# Shaping a minibinder for a PPOX class enzyme

Our target was a PPOX class probable F420-dependent enzyme from Actinomycetota.

Target sequence: MPEPLSAEVRELLARPNPAVIATVRPDGSPVSVATWYLLDGDRILVNMDEGRRRLEWLRQDPRVSLTALAEGDWYTHVSVQGRVVEWRDDEDLADIDRLSRHYGGGAYPNRERRRVSAWIEVEHVHGWGRVAARG

Starting minibinder: SAAEIEKQRRRHLYMAVYLLEEAGPDSKDISPELRSAMRRDFAEIMARGGTLEALRAFVEKYAKKV

Predicted starting complex, target first:
């Protein structure tokens, strides 16, 4: 049940915005944290260290919500609800490097730890301000 | 230029916040002591205005530990 992204939402999501991702623990509790994300075609790429408990949680319950806020204008934001549909071991660190160049201007510094990429399929989109959508 | 300095400051701020999250409470590989040190250092940096020089030093100190 993917939802298409409007041009306005795509433009917002294409920027290195402050973002929060929410995931579900095995007991059903929500956990939300700041994150980097990357719009990758119609999907959202996130990447995390293999030692994060969040990986185990997402493998048991792939549902996510991600909110990206326009830098300096939190009244312009978009929330995406969806689920992880693809996983990849980031063995050459190429995926975290894409995110790091986008947000931090260069390759990711830690080359010693293993990382995992997840692609989120977008099921629902809700925008506010310049990117408002009726759902 | 002032614009370039602010751009570099923002880049380092985004990296610093990402590293803090990598050291978050759901990490199995990060000691509570490292997490506490990172949080304290970051809070002090931001209380003093979050300068590029301080954020750069933070990233250099912690990036390869998380």
């Amino acid at each position: 049940m993917p939802e298409p992204l409007s041009a306005e939402v795509r433009e917002l999501l294409a920027r290195p915005n402050p973002a929060v991702i929410a995931t579900v623990r095995p007991d059903g509790s929500p956990v939300s944290v700041a994150t980097w994300y990357l719009l990758d075609g119609d999907r959202i790429l996130v990447n995390m260290d293999e030692g994060r408990r969040r990986l185990e949680w997402l493998r048991q319950d792939p549902r996510v919500s991600l909110t990206a806020l326009a830098e300096g204008d939190w009244y312009t934001h978009v929330s995406v609800q969806g689920r992880v549909v693809e996983w990849r071991d980031d063995e050459d660190l190429a995926d975290i490097d894409r995110l790091s160049r986008h947000y931090g201007g260069g390759a990711y510094p830690n080359r010693e730890r293993r990382r995992v990429s997840a692609w989120i399929e977008v099921e629902h989109v809700h925008g506010w301000g310049r990117v408002a959508a009726r759902g | 230029s002032a614009a370039e300095i602010e751009k570099q400051r923002r880049r380092h701020l985004y990296m610093a916040v990402y590293l803090l999250e990598e050291a978050g409470p759901d990490s199995k590989d990060i000691s509570p002591e490292l997490r506490s040190a990172m949080r304290r250092d970051f809070a002090e940096i931001m209380a003093r205005g979050g300068t590029l020089e301080a954020l750069r030093a933070f990233v250099e100190k912690y990036a390869k530990k998380v």

All structures and binding effects here were computed, not measured, and may be mistaken.

## 1. Ala63Val and Lys64Glu

We began in the binder's third helix, where Ala63 rested on target Pro109 and the Lys64 backbone hydrogen-bonded to target Asn110. The mutant with Ala63Val and Lys64Glu was predicted to fall far short of the starting design, our first reference. It could not be placed reliably on the target, so we couldn't tell whether added bulk or reversed charge was responsible.

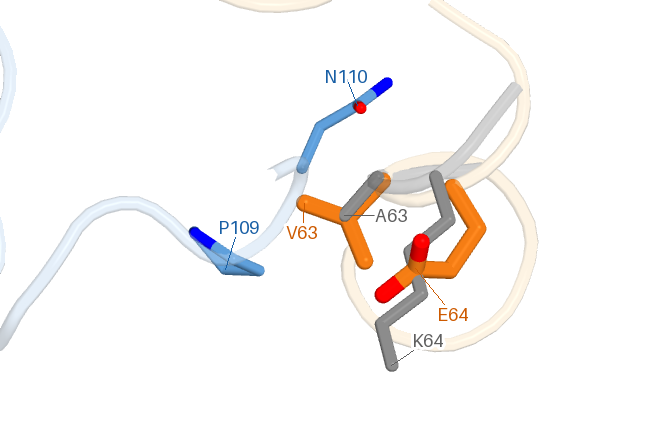
Ala63Val and Lys64Glu beside target Pro109 and Asn110, with old side chains gray, new ones orange and target residues blue. The close-ups each come from a single predicted structure, whose polar contacts are dashed; the discussion ignores those that don't recur across predictions.

## 2. Tyr14His

In the binder's first helix, Tyr14 hydrogen-bonded to target Glu71 and leaned on target Tyr103. In the model, Tyr14His appeared to leave the binder better at binding, and this mutant became the reference. Histidine kept those contacts and added a hydrogen bond to the Tyr103 backbone, which its compact polar ring may have been better placed to make. Elsewhere, binder Lys28 gained a salt bridge to target Glu56.

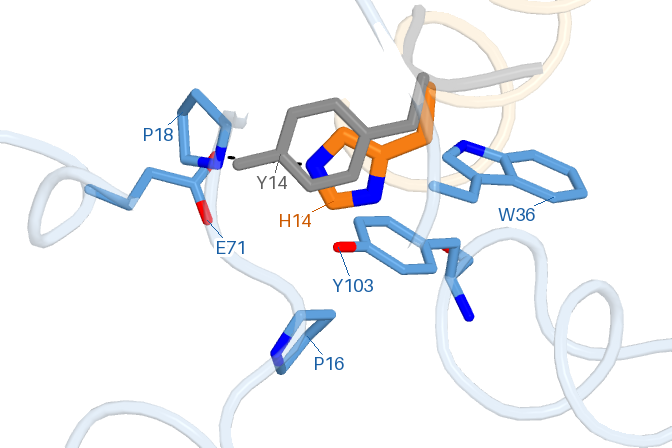
Tyr14His with target Trp36, Glu71 and Tyr103.

## 3. Arg11Ser

One turn earlier, binder Arg11 lay across target Gly104 and Gly105. Arg11Ser was likely detrimental to binding, relative to the reference. Serine reached only Gly104. Glycines leave the backbone exposed, and so short a side chain probably covered too little of it.

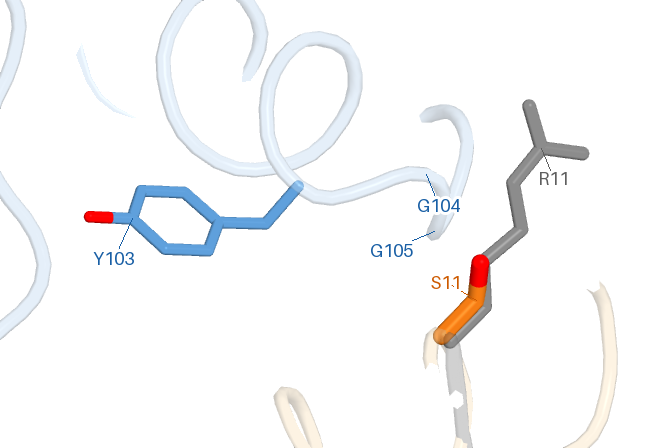
Arg11Ser with target Gly104 and Gly105.

## 4. Glu21Gln and Ala63Ser

Glu21, on the binder's first helix, touched target Val33 and formed salt bridges with target Arg52 and Arg54, while binder Ala63 sat on target Pro109. Together, Glu21Gln and Ala63Ser greatly weakened predicted binding. No dependable complex emerged, and neither substitution could be singled out.

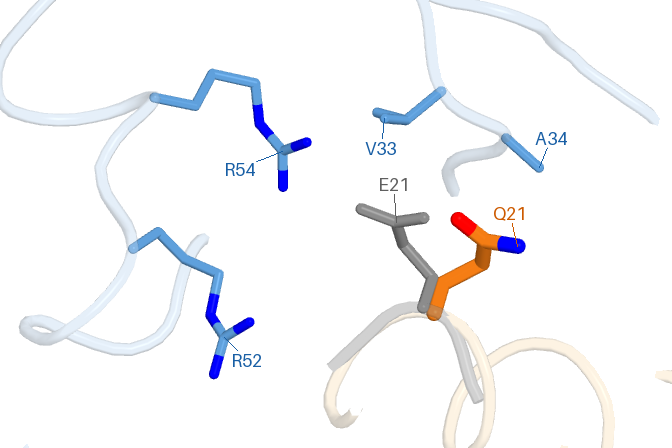
Glu21Gln with target Val33, Arg52 and Arg54.

## 5. Met15Val and Asp26Ser

Met15, also on the binder's first helix, nestled against target Trp36, Tyr108 and Pro109. In the following binder loop, Asp26 held target Arg52 through Arg54 by salt bridges and hydrogen bonds. With Met15Val and Asp26Ser, binding was expected to be far poorer. The binder's placement became uncertain; lost nonpolar packing, lost charge or both could have been the cause.

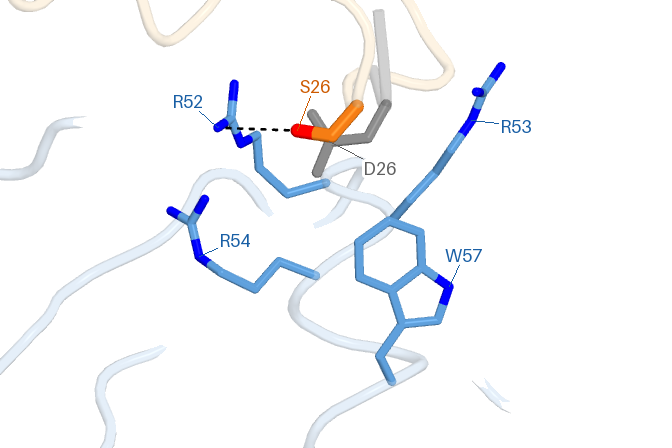
Asp26Ser with target Arg52, Arg53 and Arg54.

## 6. Ser27Leu

Next in that loop, binder Ser27 only grazed target Gly51, Arg52 and Arg53. As a result of Ser27Leu, much predicted affinity was lost. Leucine pressed against target Asp49, Gly51 and Arg52, and some contacts appeared elsewhere, but binder Glu21 lost its salt bridges and binder His14 its bond to target Tyr103. A greasy bulge on this polar surface may have shifted the whole interface.

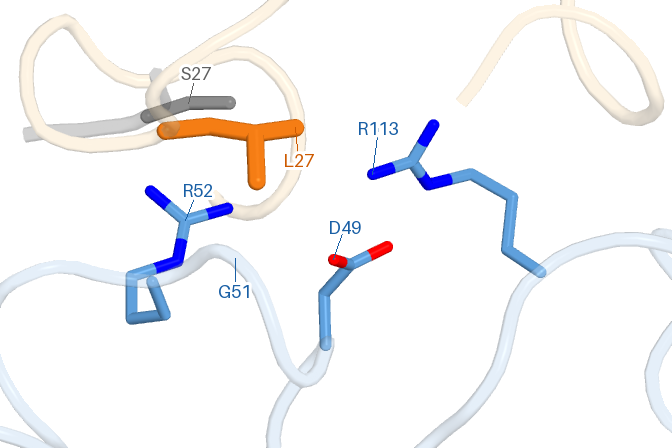
Ser27Leu with target Asp49, Gly51 and Arg52.

## 7. Arg11Lys

We returned to binder Arg11, over target Gly104 and Gly105. The binder with Arg11Lys underperformed the reference by a wide margin in the prediction. Lysine kept the charge and touched the same glycines, so the contacts didn't explain it. Arginine's flat guanidinium group may have mattered in itself.

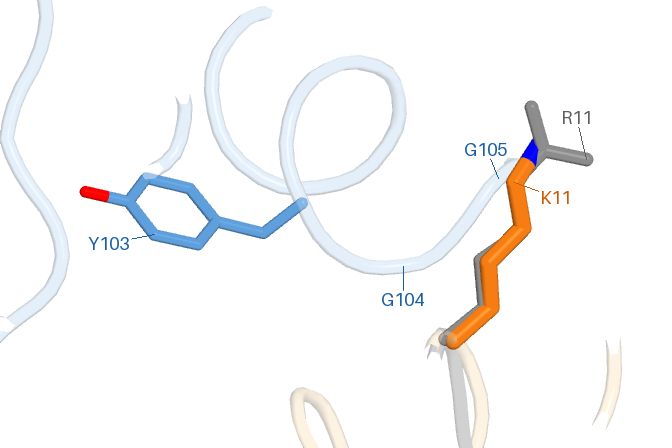
Arg11Lys with target Gly104 and Gly105.

## 8. Tyr18Phe and Asp29Asn

Tyr18, on the binder's first helix, sat among target Trp36, Ile96 and Tyr108, hydrogen-bonding to the target's Arg115 and Asn47 backbone. In the binder's loop, Asp29 paired with target Arg113 but lay near the like charge of target Asp49. In the model, Tyr18Phe with Asp29Asn appeared to strengthen binding, and both joined His14 in the reference.

Phenylalanine kept the packing without the hydroxyl's bonds. Asparagine hydrogen-bonded to Asp49 and, through its backbone, to Arg113. The binder's Leu19, Glu22 and Lys64 also gained contacts with target Tyr108, Asp49 and Pro109, respectively. Relieved repulsion and a ring better suited to nonpolar neighbors were both plausible reasons, but we couldn't separate them.

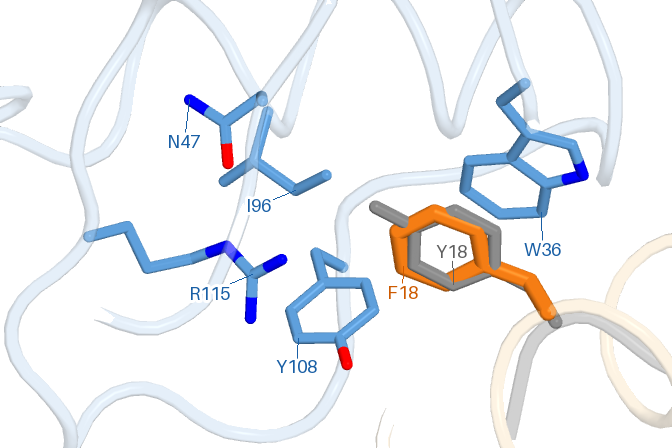
Tyr18Phe with target Trp36, Asn47, Ile96, Tyr108 and Arg115.

## 9. Glu21Ala

Here alanine replaced binder Glu21, the partner of target Val33, Arg52 and Arg54. Glu21Ala was likely neutral for binding, and the reference kept glutamate. Alanine touched target Ala34 and retained the backbone hydrogen bond to Arg52. The salt bridges were apparently dispensable, perhaps because pairing exposed charges barely repays the cost of displacing water.

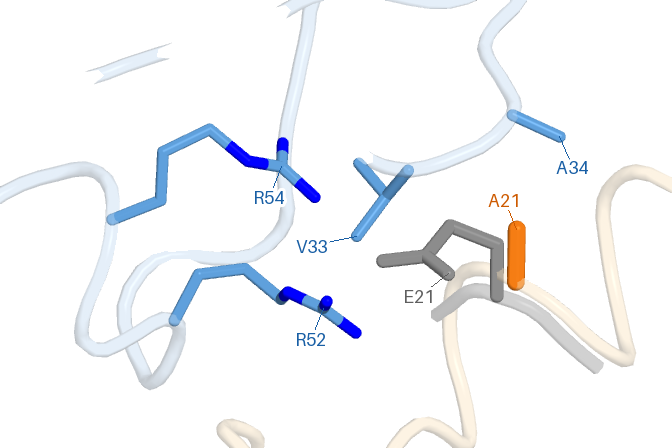
Glu21Ala with target Ala34, Arg52 and Arg54.

## 10. Ala63Lys and Val66Ala

At the binder's C-terminal end, Ala63 met target Pro109, and the Val66 backbone bonded to target Asn110 and Arg113. Ala63Lys with Val66Ala weakened computed binding. Lysine still touched Pro109, but Ala66 bonded only to Asn110, and binder Leu19 left target Tyr108. The pair may have loosened this edge of the interface.

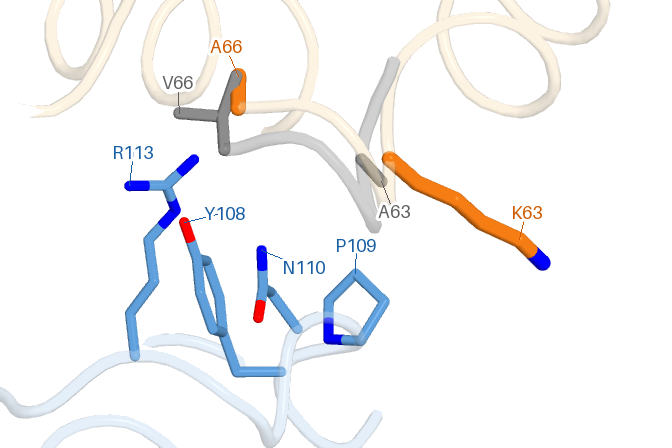
Ala63Lys and Val66Ala with target Pro109, Asn110 and Arg113.

## 11. Glu21Gln and Lys65Tyr

Binder Glu21 bridged target Arg52 and Arg54, while Lys65, in the binder's third helix, bonded through its backbone to target Arg113. With Glu21Gln and Lys65Tyr, binding was expected to be much poorer. No trustworthy arrangement was found. Since position 21 had tolerated alanine, losing its charge seemed an insufficient explanation.

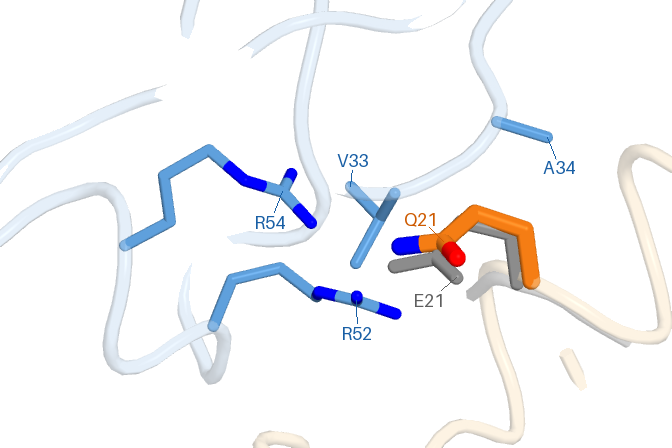
Glu21Gln with target Val33, Arg52 and Arg54.

## 12. Met15Gln

This mutant changed only binder Met15, which lay against target Trp36, Tyr108 and Pro109. As a result of Met15Gln, modelled affinity was lost. Glutamine kept only Trp36, and the binder's Arg11, His14 and Leu19 lost contacts too. A polar amide probably suited this nonpolar patch poorly, despite its similar length.

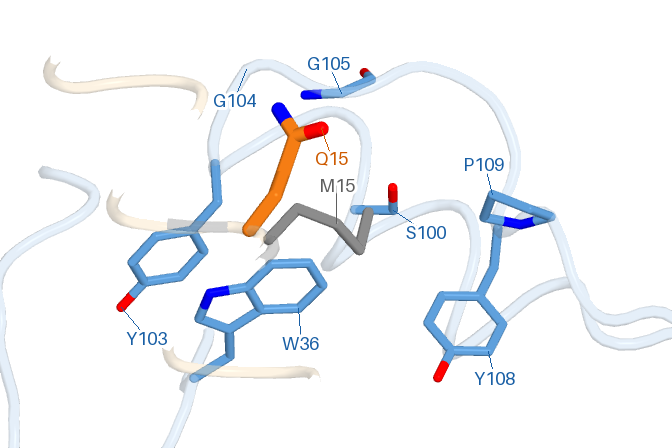
Met15Gln with target Trp36, Tyr108 and Pro109.

## 13. Met15Ile

What about a nonpolar replacement for binder Met15 on that same patch? The binder with Met15Ile was predicted to trail far behind the reference. Isoleucine touched target Trp36 and Gly105 but missed Tyr108 and Pro109, and binder His14 lost its hydrogen bonds to target Trp36 and Tyr103. A shorter side chain, branched near the backbone, may have seated the helix differently.

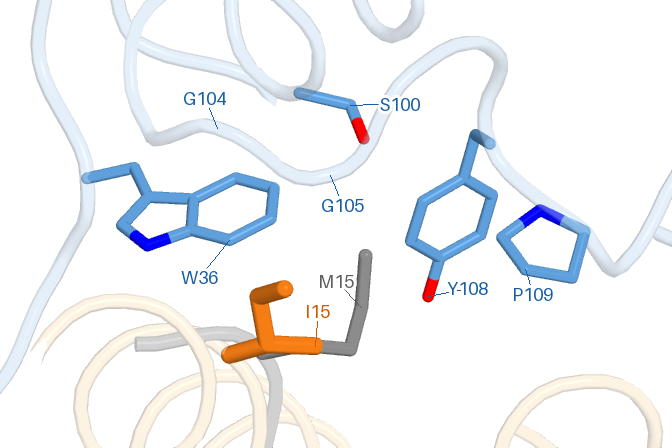
Met15Ile with target Trp36, Gly105, Tyr108 and Pro109.

## 14. Asn29Thr

Back in the loop, binder Asn29 hydrogen-bonded to target Asp49 and Arg113. In the model, Asn29Thr appeared to leave binding no better or worse, so asparagine stayed. Threonine bonded to the same partners, suggesting that another small, neutral, polar residue could serve between these opposite charges.

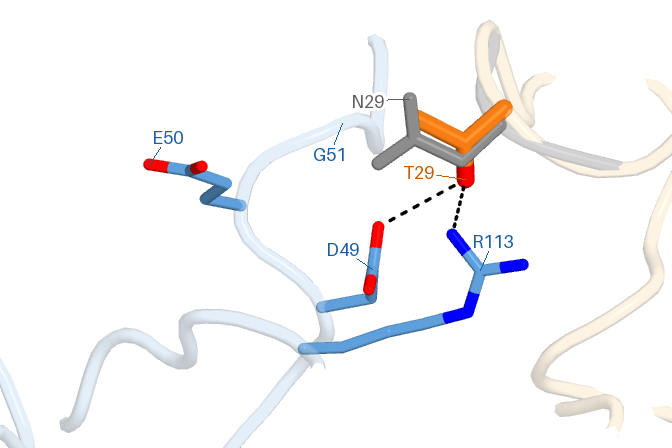
Asn29Thr with target Asp49 and Arg113.

## 15. Met15Leu

Leucine was next to take binder Met15's place against target Trp36, Tyr108 and Pro109. Met15Leu was likely detrimental to binding, relative to the reference. Leucine kept those partners, yet binder His14 lost its bond to the target's Tyr103 backbone, as it had with glutamine and isoleucine. Methionine's flexible, unbranched chain perhaps filled the site without disturbing its neighbor.

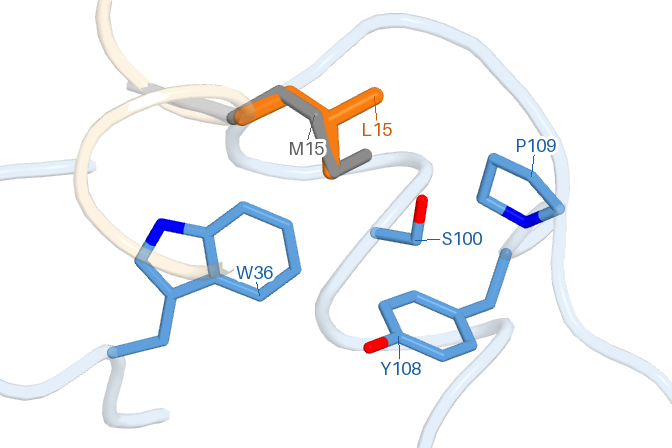
Met15Leu with target Trp36, Tyr108 and Pro109.

## 16. Lys64Gln

In the third helix, binder Lys64 rested on target Pro109, with its backbone bonded to target Asn110. Lys64Gln had essentially no effect on predicted binding and was not kept. Glutamine retained the Asn110 bond and hydrogen-bonded to the Pro109 backbone, while binder Arg10 lost its salt bridge to target Glu71. A positive charge at position 64 seemed optional.

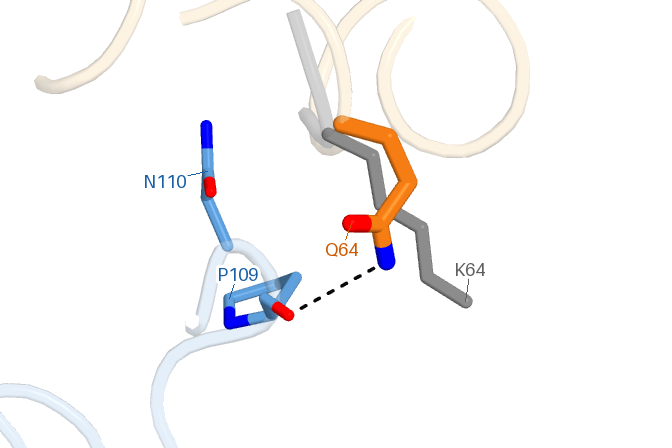
Lys64Gln with target Pro109 and Asn110.

## 17. Phe18Gln

The ring of binder Phe18 lay among target Trp36, Ile96 and Tyr108. With Phe18Gln, binding was expected to be far poorer. Glutamine touched only Trp36, and the binder's His14, Leu19 and Glu22 also lost contacts. We could infer that the ring both filled this nonpolar site and steadied the helix around it.

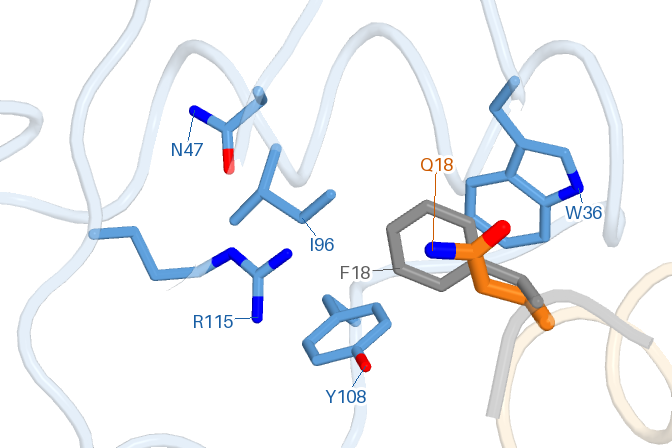
Phe18Gln with target Trp36, Ile96 and Tyr108.

## 18. His14Tyr and Glu21Gln

Binder His14 bonded to the target's Tyr103 backbone, and binder Glu21 paired with target Arg52 and Arg54. His14Tyr and Glu21Gln together cost the binder predicted affinity. Tyrosine touched target Pro18, Glu71 and Tyr103 but lacked that backbone bond; glutamine touched target Val33 and Ala34 without salt bridges. This agreed with the earlier preference for histidine, though glutamine may have contributed.

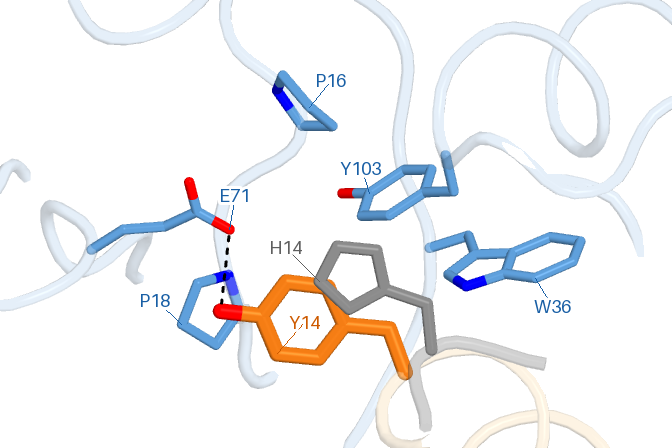
His14Tyr with target Pro18, Glu71 and Tyr103.

## 19. Val17Lys

On the first helix, binder Val17 merely brushed target Ala34. The binder with Val17Lys was predicted to underperform the reference severely. Lysine found no lasting partner, binder Arg11 left target Gly105, and binder His14 lost its bonds to target Trp36 and Tyr103. A long, charged side chain may have disturbed how the helix sat.

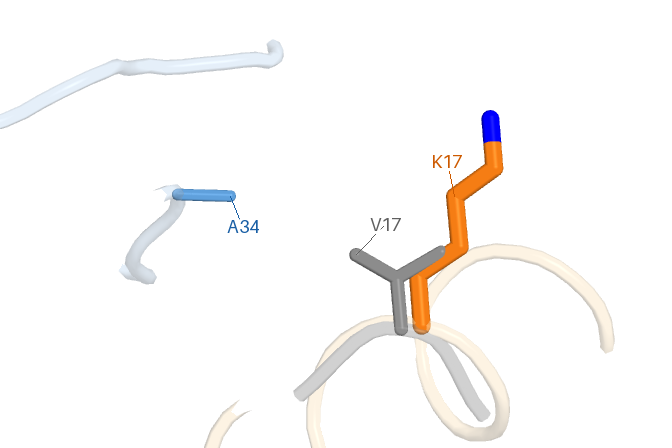
Val17Lys with target Ala34.

## What this target wanted

The best design carried Tyr14His, Tyr18Phe and Asp29Asn. It was predicted to bind far better than the start, with a confidently modelled interface.

Final sequence: SAAEIEKQRRRHLHMAVFLLEEAGPDSKNISPELRSAMRRDFAEIMARGGTLEALRAFVEKYAKKV

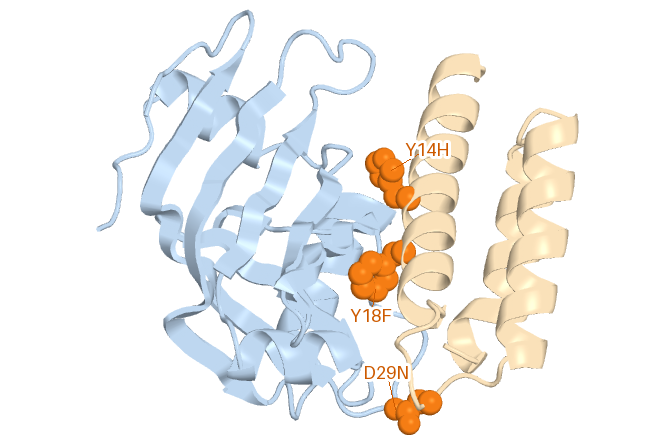
The final complex, with the target pale blue, the binder pale orange and the substituted side chains as orange spheres.

The predictions favored an interface built around the binder's first helix. Its core was flexible methionine at 15 and an aromatic ring at 18, against target Trp36, Ile96, Tyr108 and Pro109. Beside them, they favored histidine at 14 for the target's Tyr103 backbone and arginine at 11 over target Gly104 and Gly105.

On the polar side, binder Glu22 and Asp26 paired with target arginines, though neither was tested alone, while position 21 could do without its charge. Neutral hydrogen-bonding residues suited binder position 29, beside target Asp49. The binder's C-terminal end held target Asn110 and Arg113 through its backbone and accepted glutamine at 64. Alanine remained the safest choice at 63, although its replacements were only tried alongside other substitutions.

The predictions argued against polar or branched replacements at binder position 15, glutamine at 18, and serine or lysine at 11. They also warned against bulk at 27 and lysine at 17: a position that hardly met the target was not necessarily free to change.